Scientist: The target is leukocyte cysteine proteinase inhibitor 1 from Acropora.

Target sequence: MHKVGGYSEEKKATEEVQHICDQVKSQAGAKAGTTFNKFEAISYRSQVVAGTNYIIKIDVGDTPLNYVHLYVYQSLPSVGSAPVVNDIKTGKKESAPLEPIN

Starting antibody Fv, with heavy (H:) and light (L:) chains each numbered sequentially: VH: QVQLVQSGAEVKKPGASVKVSCKASGYTFTNHAAHWVRQAPGQGLEWVGWIIPDDGDTFYAQKFRGRVTMTRDTSISTAYMELSRLRSDDTAVYYCARDLIGAGGSRLIYWGRGTLVTVSS VL: QAVLTQPPSVSGAPGQRVTISCTGSSSTIGAGTSVHWYQQLPGTAPKLLIYGNNKRHSGVPDRFSGSKSGTSASLAITGLQAEDEADYYCQSRDSKTKEYVFGGGTQLTVL

Modelled complex:
């Protein structure tokens, strides 16, 4: 694991991170071409920008490749925008490290 | 539009190796697992294994461990399956397929047209 | 021996209903793993038909349906049509081996 993009170390998911996941669950599904039932945040990394970028490890259940890595942007509260899914990588094992993209 | 374009038919002798390719387009190659499934003439489908293109991790069916190697080249969005020490009963059409996960579980949503590998002496 | 057992063949007349069974074990279907169904027309690659036991893939007519109970799954086709003549495979996962497993396949003939 290397320091790329100024992301935090991986931390256990919080209720706040789960709330973000809940807000973008359908957007994440659309981007992956599917829907999700289980959508349980396990861990995340974050990067302070004008807002926050998140990389979130999510347990979606039902397969040996049952984790996804979700890339989310949350604007500052003053902007008031809903969180946006930038990308989703599927088919991950639990142990797969959270890697920044571009 | 998702496409999986596979390499052409191969004819091999027993004991040789074969490497089949699967070029993906219409999606981000590193965002979904890829699977290999084979079908001997007149027979059913048999799962060979999967590869995660993002990090190159693999998992093979027990039957093929020690003879199969799956790799990928992310710069050209291509997955590979190599099968060594070929036997006549390895004659089959080899399919690549893209995984889709989510509600309902992991399933093979897109398939290549297959690559016929014939092993004969 | 196929891990999931299907009848080798079934047949039906146009307009009728047929079912195709898929029997697993306590480590496959009985462990709560999802069952998917694929249709393979002659000379073509398999195509996803039913996923997650009972959900139709996009573009699949509602005359195709799936179900699961205990260690078994079933694909039902109502209003049978000539174009339904194909091979059908169930697929699941073995929770012990972590392998993806297929049924032996069922050849459907429309008479």
């Amino acid at each position: 694991m290397h320091k790329v993009g100024g992301y935090s170390e991986e931390k256990k998911a919080t209720e706040e991170v789960q709330h973000i996941c809940d807000q973008v669950k359908s957007q994440a599904g659309a981007k992956a071409g599917t829907t999700f039932n289980k959508f349980e945040a396990i861990s995340y990394r974050s990067q302070v920008v004008a807002g926050t970028n998140y990389i979130i490890k999510i347990d979606v259940g039902d397969t040996p490749l049952n984790y996804v890595h979700l890339y989310v942007y949350q604007s500052l509260p003053s902007v008031g925008s809903a969180p946006v899914v930038n990308d989703i990588k599927t088919g991950k094992k639990e142990s797969a490290p959270l890697e920044p993209i571009n | 539009q998702v496409q999986l374009v596979q390499s052409g038919a191969e004819v091999k002798k027993p004991g040789a190796s074969v490497k089949v390719s699967c070029k993906a387009s219409g999606y981000t190659f590193t965002n979904h697992a890829a699977h290999w499934v084979r079908q001997a003439p007149g027979q059913g489908l048999e799962w060979v294994g999967w590869i995660i293109p993002d990090d190159g991790d693999t998992f093979y069916a027990q039957k093929f461990r020690g003879r199969v190697t799956m790799t990928r080249d992310t710069s050209i969005s291509t997955a590979y399956m190599e099968l060594s020490r070929l036997r006549s009963d390895d004659t089959a059409v080899y399919y690549c397929a893209r995984d889709l996960i989510g509600a309902g579980g992991s399933r093979l949503i897109y398939w290549g047209r297959g690559t016929l590998v014939t092993v004969s002496s | 021996q196929a891990v999931l057992t299907q009848p080798p063949s079934v047949s039906g007349a146009p307009g009728q209903r047929v079912t195709i069974s898929c029997t697993g074990s306590s480590s496959t279907i009985g462990a709560g793993t999802s069952v998917h169904w694929y249709q393979q027309l002659p000379g073509t690659a398999p195509k996803l038909l039913i996923y997650g036991n009972n959900k139709r893939h996009s573009g699949v007519p509602d005359r195709f349906s799936g179900s699961k109970s205990g260690t078994s799954a079933s694909l039902a086709i109502t209003g049978l049509q000539a174009e339904d003549e194909a091979d059908y495979y169930c697929q699941s996962r073995d929770s012990k081996t972590k392998e993806y497993v297929f049924g032996g396949g069922t050849q459907l003939t429309v008479l």

Colleague: All structures and binding effects here are computed, so experiments might show otherwise.

Scientist: Does H:D57E leave the target bound more firmly than the starting sequence does?

Colleague: No, less firmly, by prediction. This CDR-H2 aspartate forms a salt bridge with target K93. Glutamate keeps the charge, so its extra length may be the trouble, though its placement is uncertain.

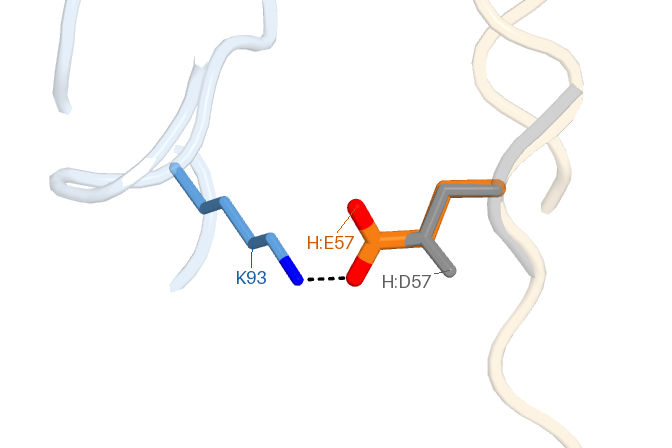
H:D57E beside target K93, with the old side chain gray, the new one orange and the target blue. Throughout, dashed lines are the polar contacts of just the one model drawn; the text follows the consensus of the predictions, so the two can differ.

Scientist: Assume H:I101F/H:A103V were introduced. Would binding drop?

Colleague: Yes, it's predicted to drop sharply. In CDR-H3, H:I101 rests against target V60 and T90, and H:A103 against T35 and F36, while their backbones hydrogen-bond to T34 and T35 respectively. Larger side chains may crowd those bonds, but the mutant has no reliable structure, and neither substitution can be blamed alone.

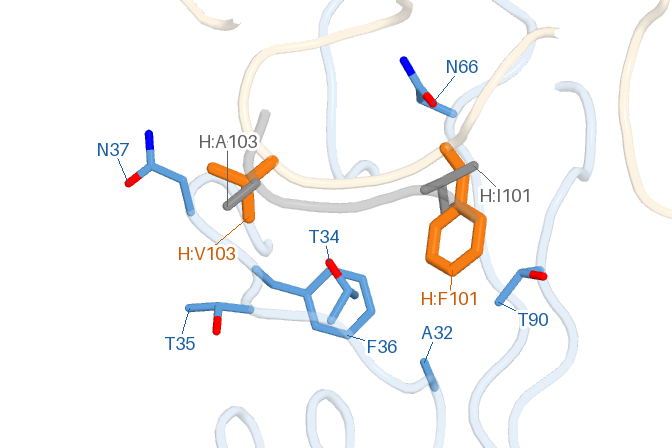
H:I101F/H:A103V near target T34, T35, F36 and T90.

Scientist: Compared with the parent sequence, does H:L100K improve binding?

Colleague: No, predicted binding declines greatly. This CDR-H3 leucine lies against target G33 and T34. Lysine's contacts are unresolved, but it probably suits that close packing poorly.

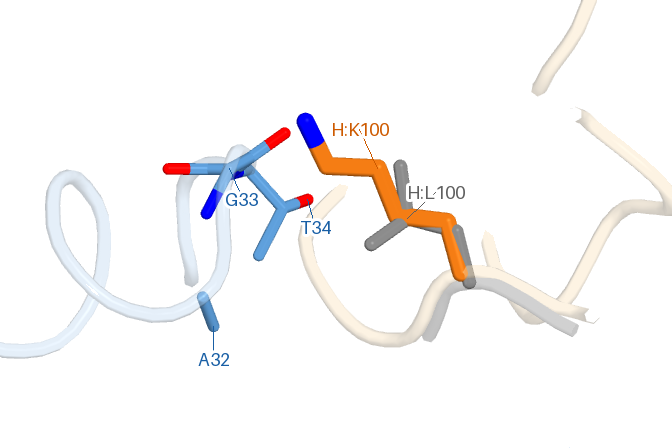
H:L100K overlaid on the parent's pose, near target G33 and T34.

Scientist: Does H:A103G hold the target more firmly?

Colleague: No, the modelled hold is weaker. Alanine touches target T35 and F36. Glycine removes its methyl group and may loosen the backbone bonded to T35, although the new arrangement is unclear.

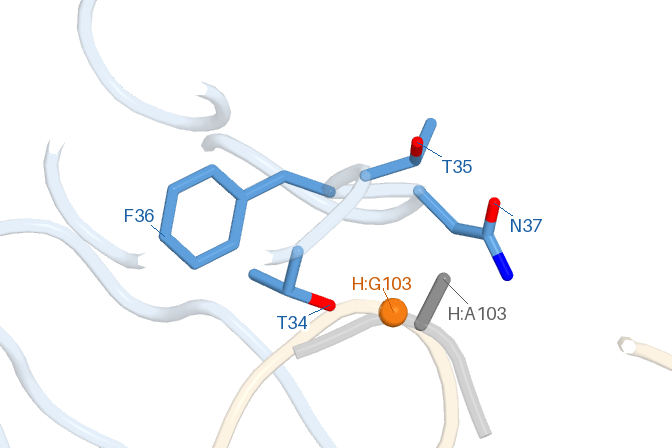
H:A103G near target T35 and F36.

Scientist: Suppose we introduce H:N31D. Does binding fall?

Colleague: Yes, a large fall is predicted. This CDR-H1 asparagine hydrogen-bonds to target D87, K89 and the I88 backbone, and through its own backbone to T90. The mutant can't be placed reliably, but aspartate lacks the amide donor and would plausibly repel D87.

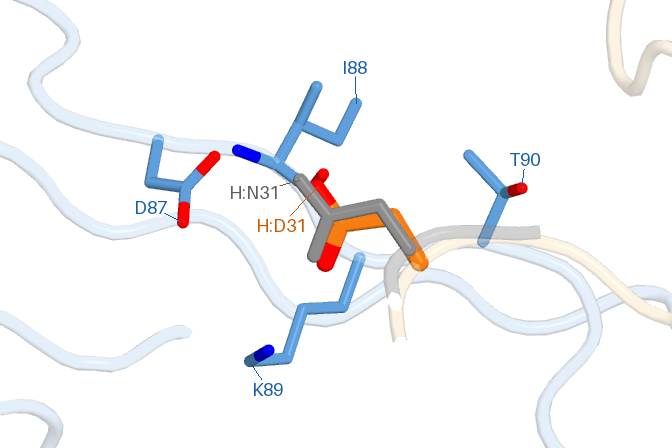
H:N31D overlaid on the parent's pose, with target D87, I88, K89 and T90.

Scientist: Does H:D54E improve on the parent sequence?

Colleague: No, computed binding is far weaker. In CDR-H2, H:D54 makes salt bridges with target K89 and K92. Glutamate's position is uncertain, but since the charge is unchanged, reach seems to matter.

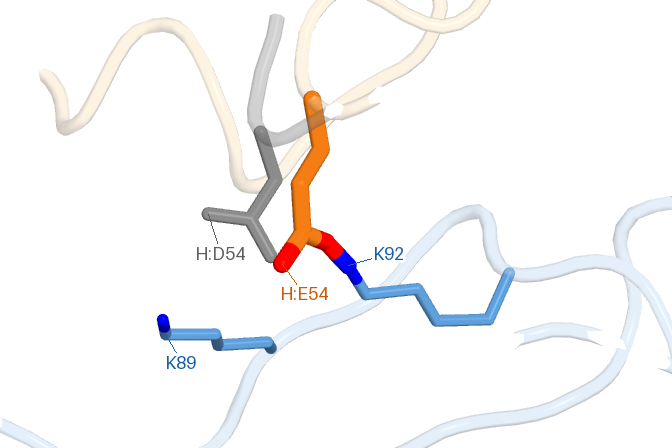
H:D54E beside target K89 and K92.

Scientist: Is the target bound more firmly with H:L100E/H:A103S?

Colleague: No, less firmly, in the prediction. The binder shifts, and the packing along target G33 to F36 gives way to glancing contacts, glutamate with T63 and serine with T34 and T35. H:I52 gains contact with target K93, and H:D99 with P64, but H:N31 loses its K89 packing and its bonds to the I88 and T90 backbones. Those losses apparently outweigh the gains.

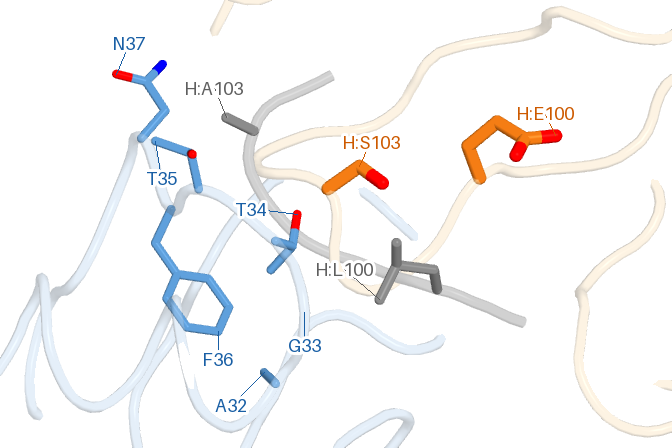
H:L100E/H:A103S near target G33, T34, T35 and F36.

Scientist: Assume H:I101Y instead. Would binding drop?

Colleague: Yes, it's expected to drop steeply. No dependable structure emerges, but an aromatic ring may be too bulky where isoleucine meets target V60 and T90. That would also fit the phenylalanine-containing mutant.

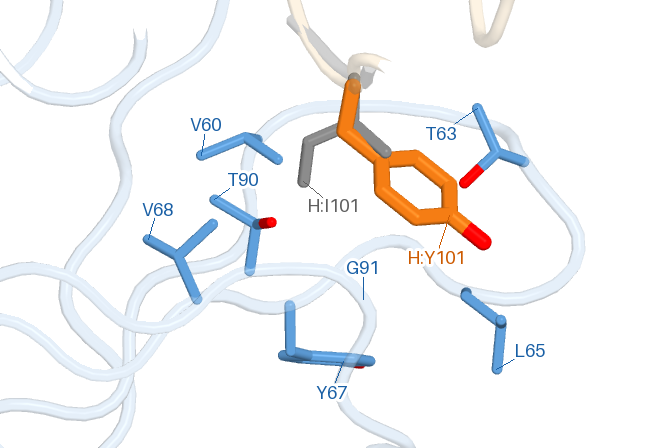
H:I101Y among target V60, V68 and T90.

Scientist: Compared with the parent sequence, does H:H32Y improve binding?

Colleague: Yes, predicted binding improves greatly. The CDR-H1 histidine hydrogen-bonds to target T90. Tyrosine instead lies against T90 and bonds to the backbone of A32, in a target helix. Its longer reach probably lets it engage both. This mutant becomes the parent sequence.

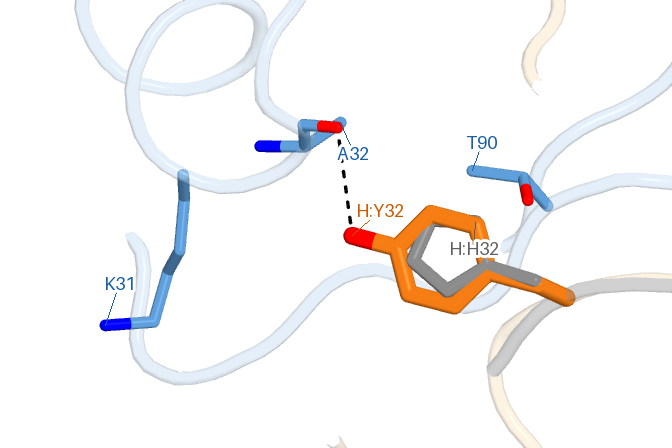
H:H32Y with target K31, A32 and T90.

Scientist: Does adding H:L100E/H:A103P give a firmer hold?

Colleague: No, a much weaker one is predicted. Glutamate gives up leucine's contact with target T34 and only grazes N66. Proline touches T34 but loses alanine's bond to T35, perhaps because it has no backbone NH. The binder moves, gaining contacts with target P64 and K93 while losing the H:T30 bond to K89 and the H:N31 bonds to D87 and I88.

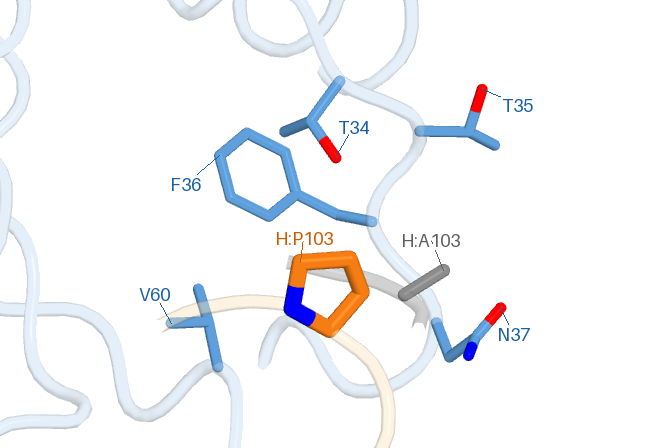
H:A103P near target T34, T35 and F36.

Scientist: Suppose H:N31D/L:T28N were introduced. Would binding fall?

Colleague: Yes, it's predicted to fall heavily, with no trustworthy arrangement. L:T28, in CDR-L1, has no consistent target contact. H:N31D is damaging alone, so disrupted bonding around target D87 could be explanation enough.

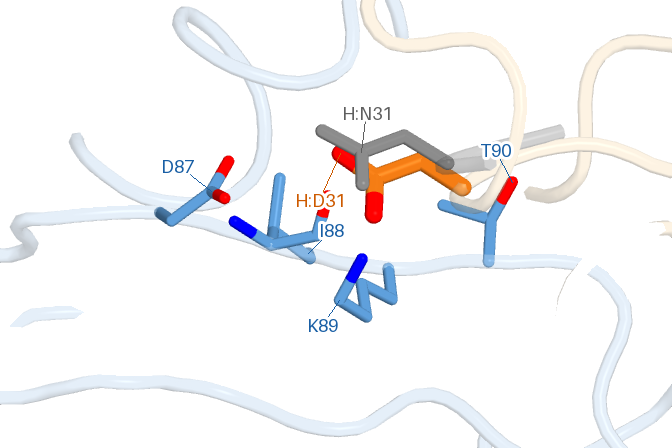
H:N31D superimposed on the parent's pose, near target D87 and K89.

Scientist: Does H:L100F bind better than the parent sequence?

Colleague: No, modelled binding declines sharply. Leucine sits against target T34, where a rigid ring may not fit, though the mutant's geometry is unresolved.

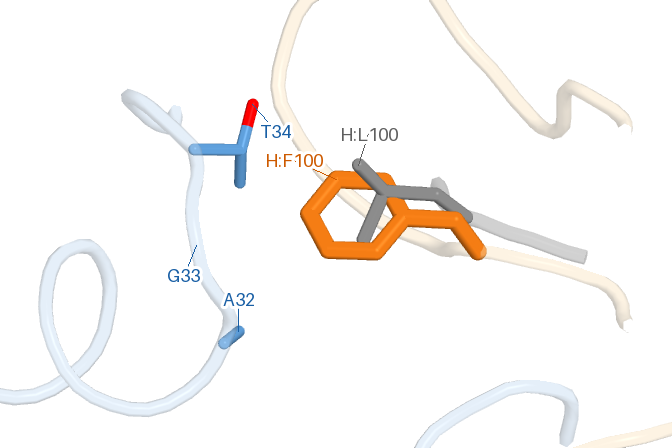
H:L100F beside target A32, G33 and T34.

Scientist: Does H:D54A/H:A103H hold the target more firmly?

Colleague: No, far less firmly, by prediction. Alanine cannot keep the salt bridges to target K89 and K92, and histidine may crowd T35 and F36. The structure is uncertain, and the two effects can't be separated.

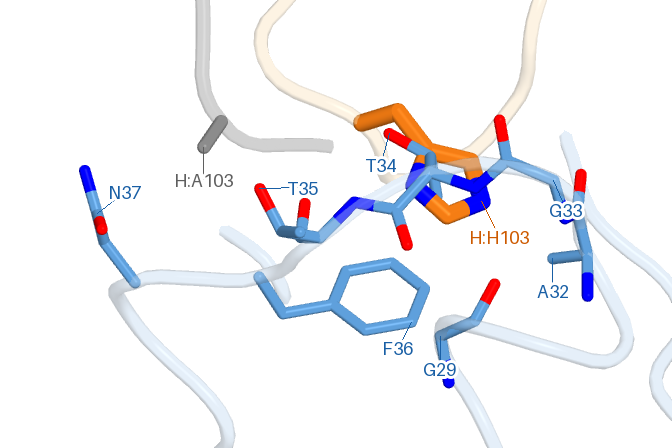
H:A103H overlaid on the parent's pose, near target T34, T35 and F36.

Scientist: Assume L:S34N/L:R93K were introduced. Would binding drop?

Colleague: No, it's predicted to rise. In CDR-L3, arginine hydrogen-bonds to the target T63 backbone. Lysine keeps that bond and adds both a backbone bond and a salt bridge to D62. In CDR-L1, serine has no lasting contact, while asparagine just brushes target D62. The shorter lysine may position its charge better, but neither substitution is tested alone. Both join the parent sequence.

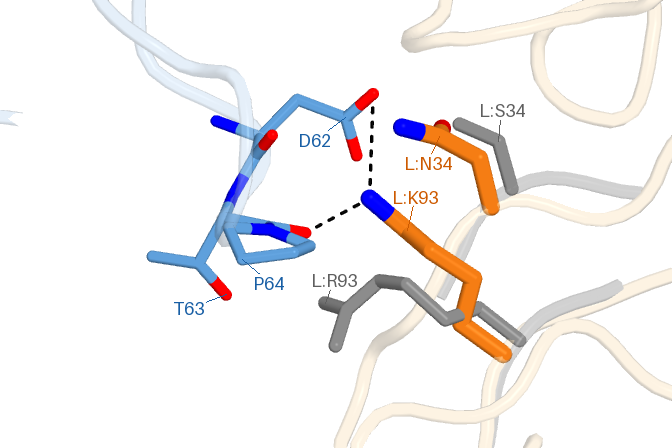
L:S34N/L:R93K with target D62, T63 and P64.

Scientist: Against that parent sequence, does H:D54T/H:R107Y improve binding?

Colleague: No, computed binding declines greatly. Threonine lacks the charge that pairs with target K89 and K92, whereas H:R107, in CDR-H3, only skims T34 in this parent. Lost salt bridges are a plausible cause, but the mutant's contacts are unknown and tyrosine may contribute.

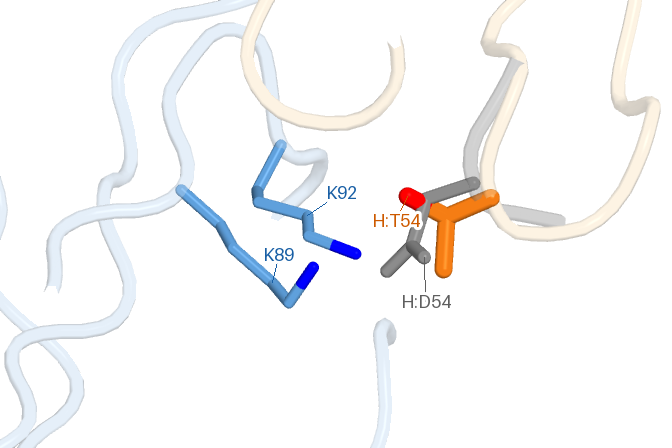
H:D54T overlaid on the parent's pose, beside target K89 and K92.

Scientist: Does H:N31D give a firmer hold in this background?

Colleague: No, the predicted hold is again far weaker, with no settled placement. Asparagine still bonds along target D87 to T90, and the gains elsewhere don't appear to make it dispensable.

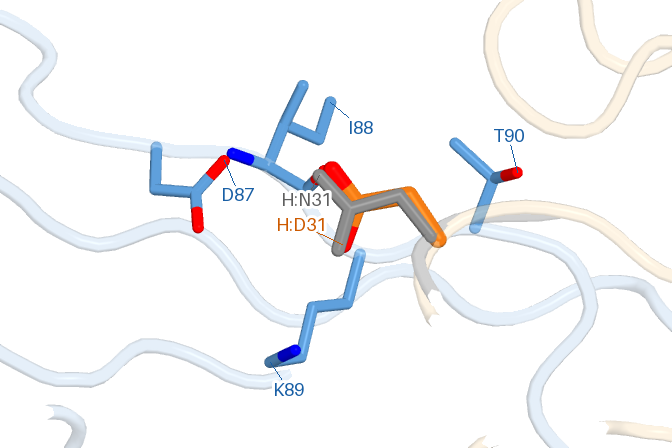
H:N31D laid over the parent's pose, along target D87 to T90.

Scientist: Suppose we introduce H:Y32L. Does binding fall?

Colleague: Yes, a steep fall is expected. Tyrosine touches target A32 and T90 and bonds to the A32 backbone. Leucine can't be located confidently, but it has neither the ring nor the hydroxyl, suggesting that hydrophobicity alone is insufficient.

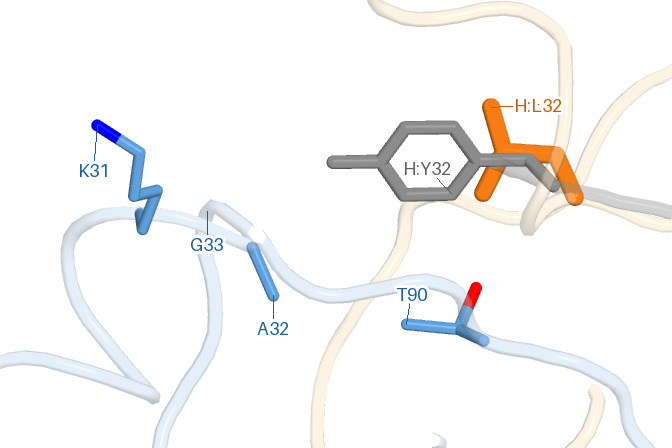
H:Y32L overlaid on the parent's pose, near target A32 and T90.

Scientist: Which sequence ranks highest overall?

Colleague: The one carrying H:H32Y/L:S34N/L:R93K, which has a confidently modelled interface and far better predicted binding than the start.

Its sequence is: VH: QVQLVQSGAEVKKPGASVKVSCKASGYTFTNYAAHWVRQAPGQGLEWVGWIIPDDGDTFYAQKFRGRVTMTRDTSISTAYMELSRLRSDDTAVYYCARDLIGAGGSRLIYWGRGTLVTVSS VL: QAVLTQPPSVSGAPGQRVTISCTGSSSTIGAGTNVHWYQQLPGTAPKLLIYGNNKRHSGVPDRFSGSKSGTSASLAITGLQAEDEADYYCQSKDSKTKEYVFGGGTQLTVL

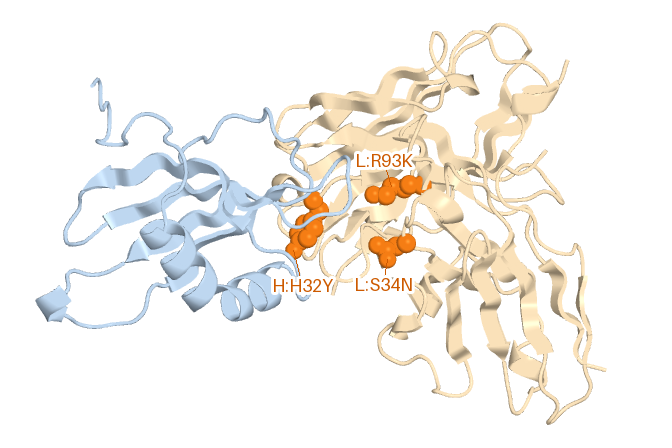
The whole complex, with the target pale blue, the binder pale orange and the side chains that differ from the start as orange spheres.

Scientist: What does this target want from a binder?

Colleague: The predictions favor an amide at H:N31 for the target's D87 to T90 stretch, and tyrosine at H:Y32 to span A32 and T90. They favor short acids facing the target's lysines, H:D54 for K89 and K92 and H:D57 for K93, and the pairing of L:K93 with L:N34 near target D62. In CDR-H3, they prefer aliphatic side chains at H:L100 and H:I101 and a small alanine at H:A103, with backbone bonds to target T34 and T35 intact. H:T30 bonding to target K89, and H:W50 and H:I52 against L65, also feature, though no mutant tests them.

They disfavor lengthening those acids, placing a negative charge beside target D87, and putting leucine in place of H:Y32. At the three CDR-H3 positions, mutants bringing added bulk, charge, glycine or proline all have weaker predicted binding.